Client: How does a binder cover a patch of oily side chains ringed by both positive and negative charges? My target is a bacterial DUF4145 domain-containing protein.

Target sequence: MEHPIIDPRSWETHGMGIRDAGLSQTIDYQCGYCETLVGSQRGMVATGHGVFAVICPSCGCMSMVGVDGYQIPGESYGNPVENLPNDVKYLYDEARECYKSEAYTGVILIARKCLANVAIDLGAKDGESFVNYVDYLSSHGYIAEKSKRWVDEIRKEGNSATHNKASKNKKDATKILRFLEMLLLINYEFNDLEAE

Starting minibinder, 84 residues: MSKEDKEIAKERKKNKKKERKLKKEFLELFKEKKLNDEISDLYLDYNLYLFKSARDGLMNLETYDKLNKMIEEIQEKIKKVKKQ

This is the structural model for those sequences.
Amino acid sequence: MEHPIIDPRSWETHGMGIRDAGLSQTIDYQCGYCETLVGSQRGMVATGHGVFAVICPSCGCMSMVGVDGYQIPGESYGNPVENLPNDVKYLYDEARECYKSEAYTGVILIARKCLANVAIDLGAKDGESFVNYVDYLSSHGYIAEKSKRWVDEIRKEGNSATHNKASKNKKDATKILRFLEMLLLINYEFNDLEAE
Amino acid sequence: MSKEDKEIAKERKKNKKKERKLKKEFLELFKEKKLNDEISDLYLDYNLYLFKSARDGLMNLETYDKLNKMIEEIQEKIKKVKKQ
Repeated sequence: MEHPIIDPRSWETHGMGIRDAGLSQTIDYQCGYCETLVGSQRGMVATGHGVFAVICPSCGCMSMVGVDGYQIPGESYGNPVENLPNDVKYLYDEARECYKSEAYTGVILIARKCLANVAIDLGAKDGESFVNYVDYLSSHGYIAEKSKRWVDEIRKEGNSATHNKASKNKKDATKILRFLEMLLLINYEFNDLEAE
Repeated sequence: MSKEDKEIAKERKKNKKKERKLKKEFLELFKEKKLNDEISDLYLDYNLYLFKSARDGLMNLETYDKLNKMIEEIQEKIKKVKKQ
């Protein structure tokens, strides 16, 4: 289904900011920012188009919600990972935000940068290729030795992203995010359990 | 707090304790060079189920029962791999 192009003349305003506008009904949705399941009575409706601009009662952020269930921002993928260095955390979270926006090529590119920063944090030389960082992580025991399938898939993803190919799909983005999540868990979150 | 809310809070603490034990067993399996893709995928599936359940406001007693059963399945597979 195509997303409606919202004519500004369909929006009702009362000379106040949209955060003060009321809706005639409660709109139930998962907030695309804080991810809380909420019911909102604040926002605007595109009359006759089946689209709402809703204000989350939990975090105050605005989402676009359609009667067909489509939503912007969309669903995120993956979990937060604890005990990440700040630059790694920023990139991992940015990749998850790209996934929410269905920017799957962006997910791949940012996840590659995140993996490079992980490799450098774990002792790799700066200025190496993506494949060299994957090889560094594998050969130095930062990736499970029996994860040959994952390593081979990640090397393929890196090569395809650098060859100016068409947009990546959701499956490709999910694969690299699953790999990245496990890499981060093993090398950061789980390692701190031993310091306890 | 209602009685149900107190029971859910108790189950949340129990689940966190089990999860912490699982993470340690998982890391040990990795250090023993026995961690494989099946066990890794099962752990990520557990995390995804937990994340979706929390997202959807479904952190009830039935959900914690399912979470604990998923942990037990992963632990059983870890034990099998360590005995090989």

Consultant: It has to bury the nonpolar surface while leaving the charges paired or in water. This binder meets the site with two helices and their connecting loop. All structures here, and all verdicts on whether binding rises, falls or holds, are computed rather than measured. Each design is compared with the template, the best design so far.

Client: Should S40R with L44Y be considered a gain-of-binding variant?

Consultant: No, predicted binding falls sharply. In the template's second helix, S40 and L44 lie against target W150 and M182, and L44 also meets R178 and E181. Larger side chains may crowd that surface, but the variant has no reliable placement from which to read new contacts.

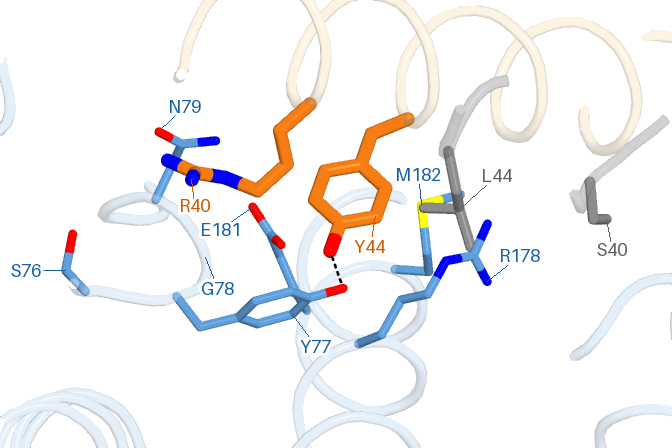
L44Y and S40R near target R178, E181 and M182, with old side chains gray, new ones orange and target residues blue. Throughout, dashed lines are the polar contacts of just the one model drawn; the discussion ignores those that don't recur across predictions.

Client: Is F30V with R55I tolerated without loss of affinity?

Consultant: No, much of the predicted affinity is lost, along with any dependable pose. F30, in the binder's first helix, nestles against target Y142, I143, A144 and I186, while second-helix R55 pairs with target E75. Valine offers less surface and isoleucine has no charge, so either could be responsible.

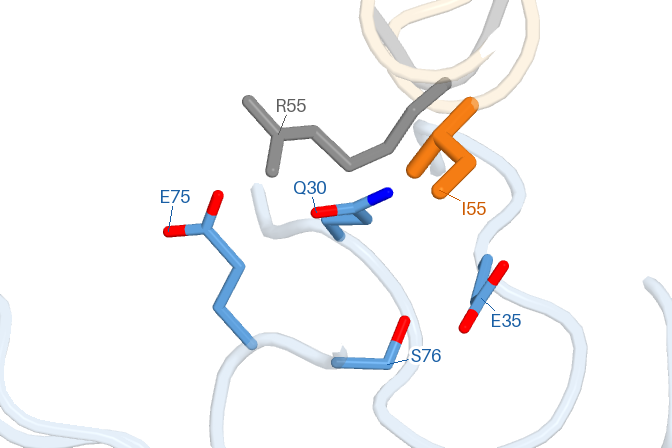
R55I near target Q30, E35 and E75.

Client: Does F26L with N47K hurt or help?

Consultant: It hurts badly in the prediction, leaving the placement uncertain. First-helix F26 covers target M182, I186 and F190, and second-helix N47 hydrogen-bonds to target N79 and E181. Leucine is smaller than the ring, and lysine replaces a short amide with a long cation. This pair cannot separate their effects.

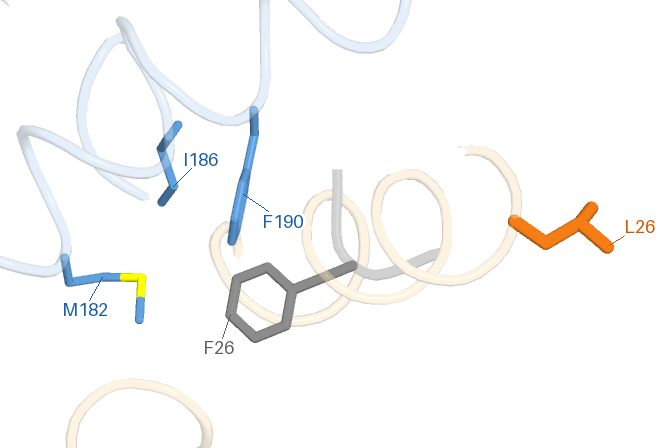
F26L beside target M182, I186 and F190.

Client: What is the expected outcome of F26E with D41W?

Consultant: Likely far weaker than the template, with no clear binding mode. Glutamate brings charge to the oily patch under binder F26. Tryptophan removes the second-helix carboxylate that bridges target R149 and R178. Both are plausible costs.

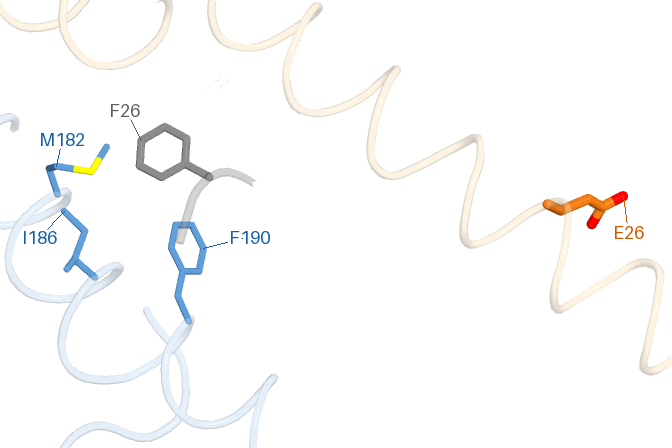
F26E beside target M182, I186 and F190.

Client: What happens to binding with L35W and R55T?

Consultant: It is predicted to drop steeply, and the complex becomes uncertain. Binder loop residue L35 rests on target A144, where tryptophan may be too bulky. Threonine cannot reproduce the salt bridge from R55 to target E75.

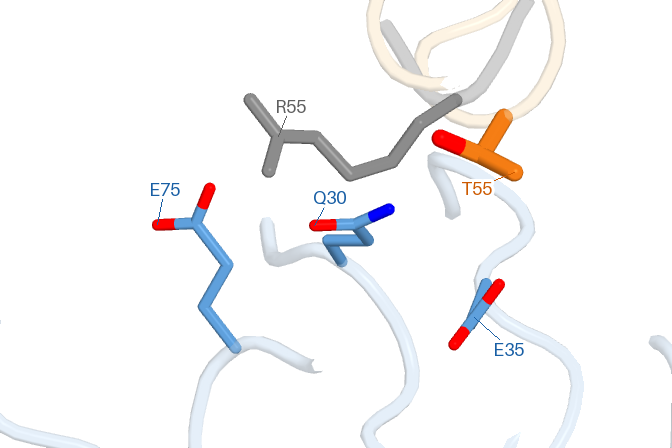
R55T near target Q30, E35 and E75.

Client: True or false: K16N with K31N binds about as well as the template.

Consultant: False; it is modelled as far worse, without a settled pose. In the first helix, K16 has no lasting target contact, whereas K31 pairs with target E194. Losing that pair, or positive charge generally, may weaken attraction to the target's acidic tail.

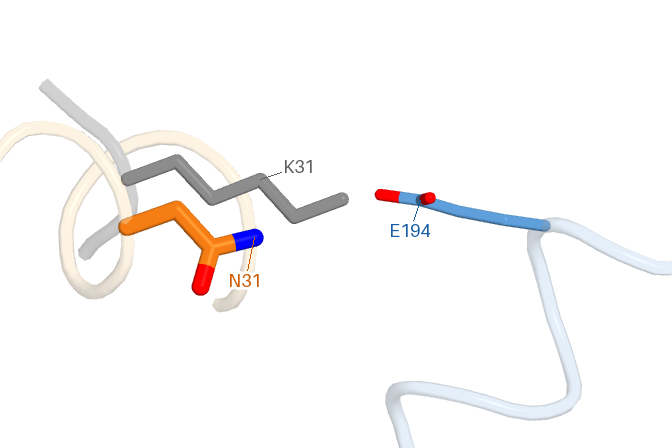
K31N near target E194.

Client: Does F26L with K33G count as a gain of binding?

Consultant: Yes, predicted binding improves, and both changes enter the template. Binder L26 keeps only target F190 of the ring's former partners. In the loop, K33 leans on target E145, while glycine just grazes E145 and K146. Elsewhere, binder L35, D41 and F51 gain packing against target I186, R178 and P80 respectively, although D37 loses its salt bridge to target R149. Glycine may let the loop settle differently, but neither change is isolated. Since F26L appears here too, N47K becomes the likelier cause of the earlier loss.

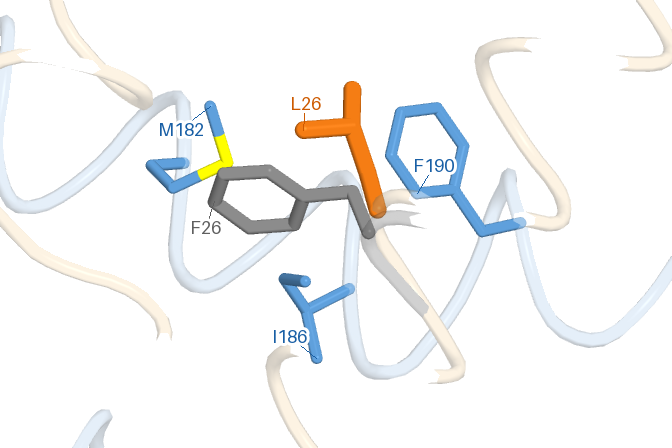
F26L with target M182, I186 and F190.

Client: Is affinity preserved with N36D and L44D?

Consultant: No, computed affinity falls heavily, and no trustworthy pose remains. Binder loop residue N36 touches target K146, which might suit an acid. L44 lies against target R178, E181 and M182, so aspartate there would trade nonpolar cover for a charge beside a glutamate. That seems the likelier problem.

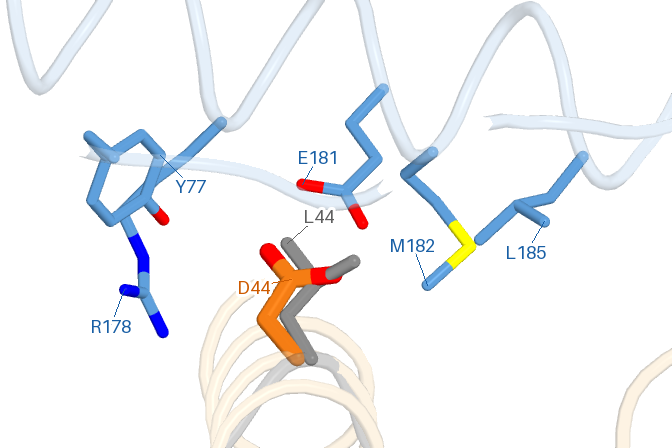
L44D near target R178, E181 and M182.

Client: Say whether L35Y with N47S hurts or helps.

Consultant: It is predicted to hurt greatly, with the fit unresolved. Binder L35 now sits against target A144 and I186, where tyrosine may not fit. The shorter serine may also disturb N47's backbone hydrogen bond with target N79.

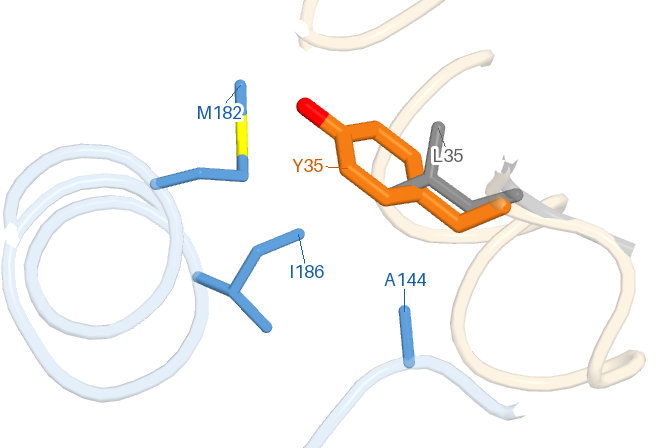
L35Y near target A144, M182 and I186.

Client: How should K24Q with G33S compare with the template?

Consultant: Binding is likely much impaired, with no convincing arrangement. First-helix K24 only brushes target L193, and G33 scarcely reaches target E145 and K146, so the contacts don't explain the loss. Reduced charge or loop freedom might.

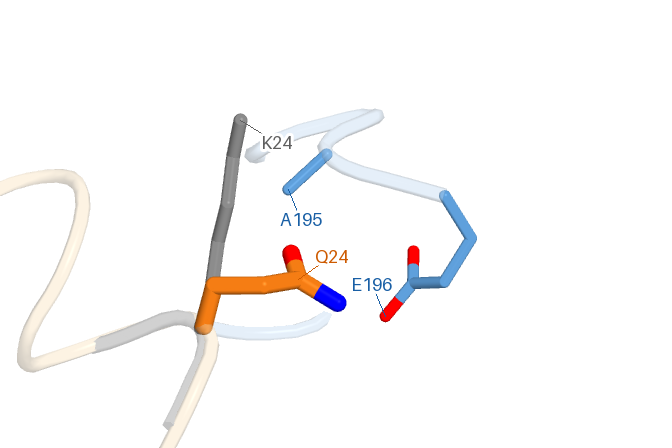
K24Q near target A195 and E196.

Client: Suppose F30L and S40K go in. What happens?

Consultant: Expected binding decreases sharply, and the placement is doubtful. Leucine stays oily but lacks the broad ring that spans target Y142, I143, A144 and I186. Lysine puts a long, charged chain where the binder's small S40 meets target M182.

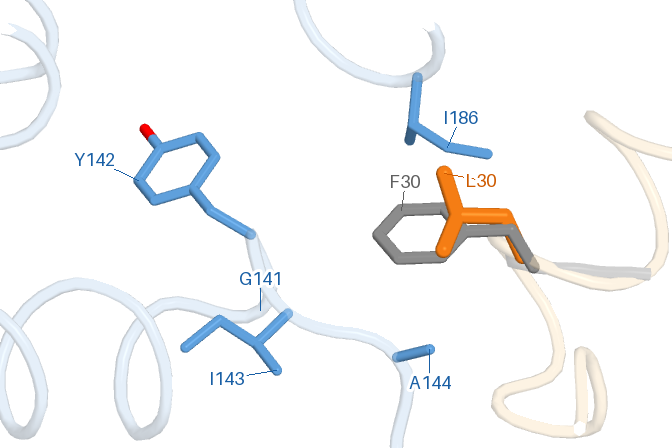
F30L beside target Y142, I143, A144 and I186.

Client: Claim: F30I with Y43M binds about equally to the template.

Consultant: False; it is predicted to bind far worse, with no secure pose. Second-helix Y43 covers target M182, L185 and F190, while F30 covers the patch around target I143. Both rings disappear together, suggesting that hydrophobicity without the matching shape is insufficient.

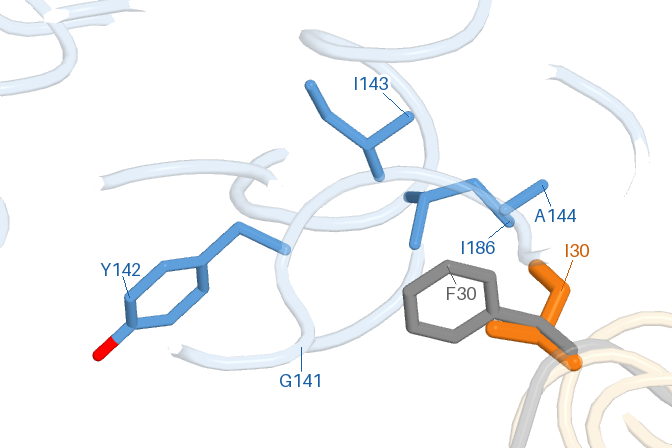
F30I beside target Y142, I143, A144 and I186.

Client: Is Y43W with D45I a gain-of-binding variant?

Consultant: No, modelled binding is far weaker and its geometry unclear. Tryptophan may overfill the space that Y43 occupies, and isoleucine removes the salt bridge between second-helix D45 and target R178.

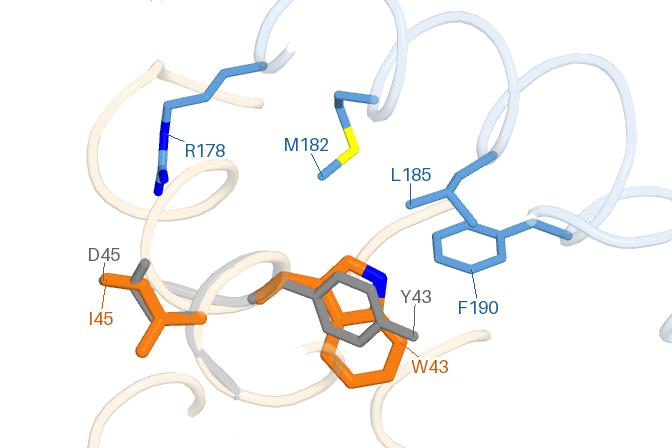
Y43W and D45I near target R178, M182, L185 and F190.

Client: Can the binder take K23L with G33H without losing affinity?

Consultant: No, a large loss is predicted, with no firm placement. First-helix K23 pairs with target E189 and lies along F190 and L193. Leucine could supply packing but not the charge, and histidine may restrict the loop.

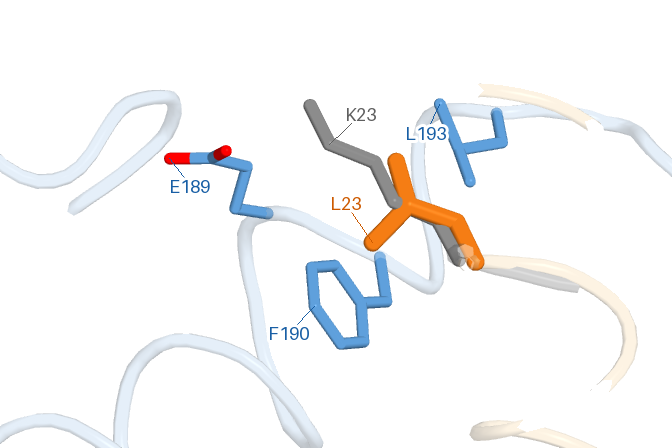
K23L near target E189, F190 and L193.

Client: Do L35V and F51V help or hurt?

Consultant: They hurt predicted binding severely. Binder V35 still touches target A144 but loses I186. Second-helix F51 rests on target N79 and P80, whereas valine only skims P80. Binder N47 also loses its hydrogen bond with target N79, although D37 regains its bridge to target R149. The smaller side chains seem to lack the necessary reach.

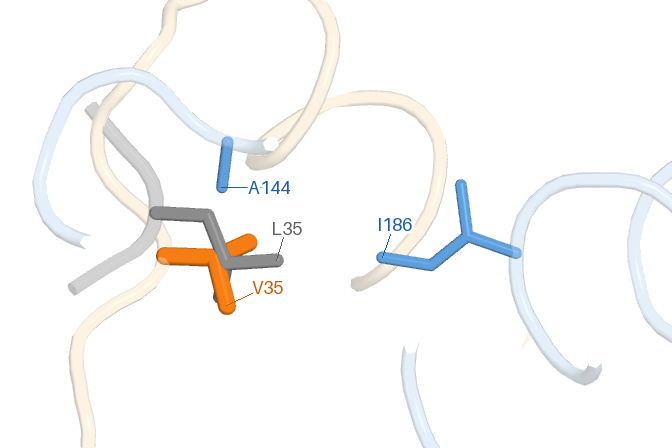
L35V beside target A144 and I186.

Client: Report the expected outcome of L27I with G33A.

Consultant: Likely far below the template, with an unreliable pose. First-helix L27 contacts target I186, and isoleucine's branching near the backbone could upset that fit. Alanine may stiffen the loop. Every replacement of G33 fares poorly, but each comes with another change.

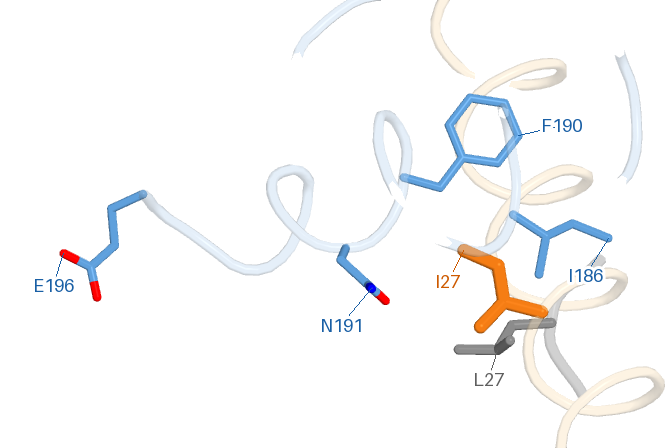
L27I near target I186, F190 and N191.

Client: What happens if L48D and D56S are introduced?

Consultant: Predicted binding increases greatly, and both second-helix changes are kept. L48 hardly reaches target G78 and N79, while D48 hydrogen-bonds to N79. Binder D56 hydrogen-bonds to target T36, while S56 only brushes T36 and L37. Binder K52 gains packing on target L37; Y43 loses target M182, and N47 loses its bond with target N79. Giving an underused oily position a polar partner may help, but the credit belongs to the pair.

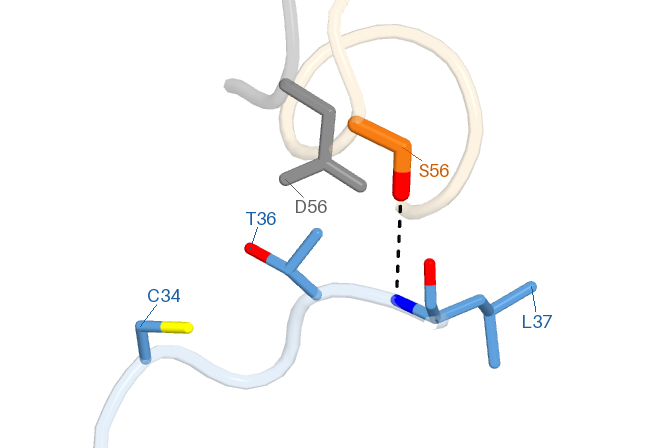
D56S near target C34, T36 and L37.

Client: Which design is best overall?

Consultant: The one carrying F26L, K33G, L48D and D56S. It is predicted to bind far better than the start, with a confidently modelled interface.

Its sequence: MSKEDKEIAKERKKNKKKERKLKKELLELFKEGKLNDEISDLYLDYNDYLFKSARSGLMNLETYDKLNKMIEEIQEKIKKVKKQ

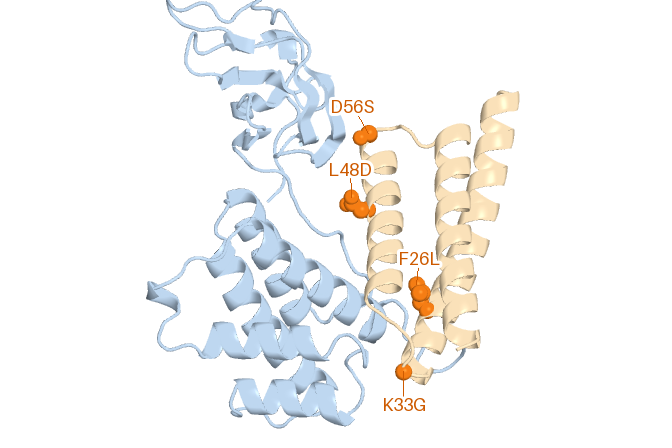
The whole complex, with the target pale blue, the binder pale orange and side chains that differ from the start as orange spheres.

Client: What does this target want from a binder?

Consultant: The predictions favor a closely fitted nonpolar center. Binder F30 lays a ring on target Y142, I143, A144 and I186, and Y43 lays another on L185 and F190. Binder leucines 26 and 27 meet target F190, L35 reaches I186, and L44 joins the small S40 on M182.

Around that center they favor complementary charges: binder K23 for target E189, D37 for R149, D41 and D45 for R178, and R55 for E35, though target R96 brings a like charge nearby. Binder D48 supplies a hydrogen bond to target N79, F51 covers N79 and P80, and glycine appears to suit loop position 33.

Because the changes come in pairs, preferences at single positions remain inferences. With that limit, the predictions argue against extra bulk at binder positions 35 and 40, smaller side chains at 30, 35 and 51, charges at 26 and 44, and removing the salt bridges at 23, 41 and 45.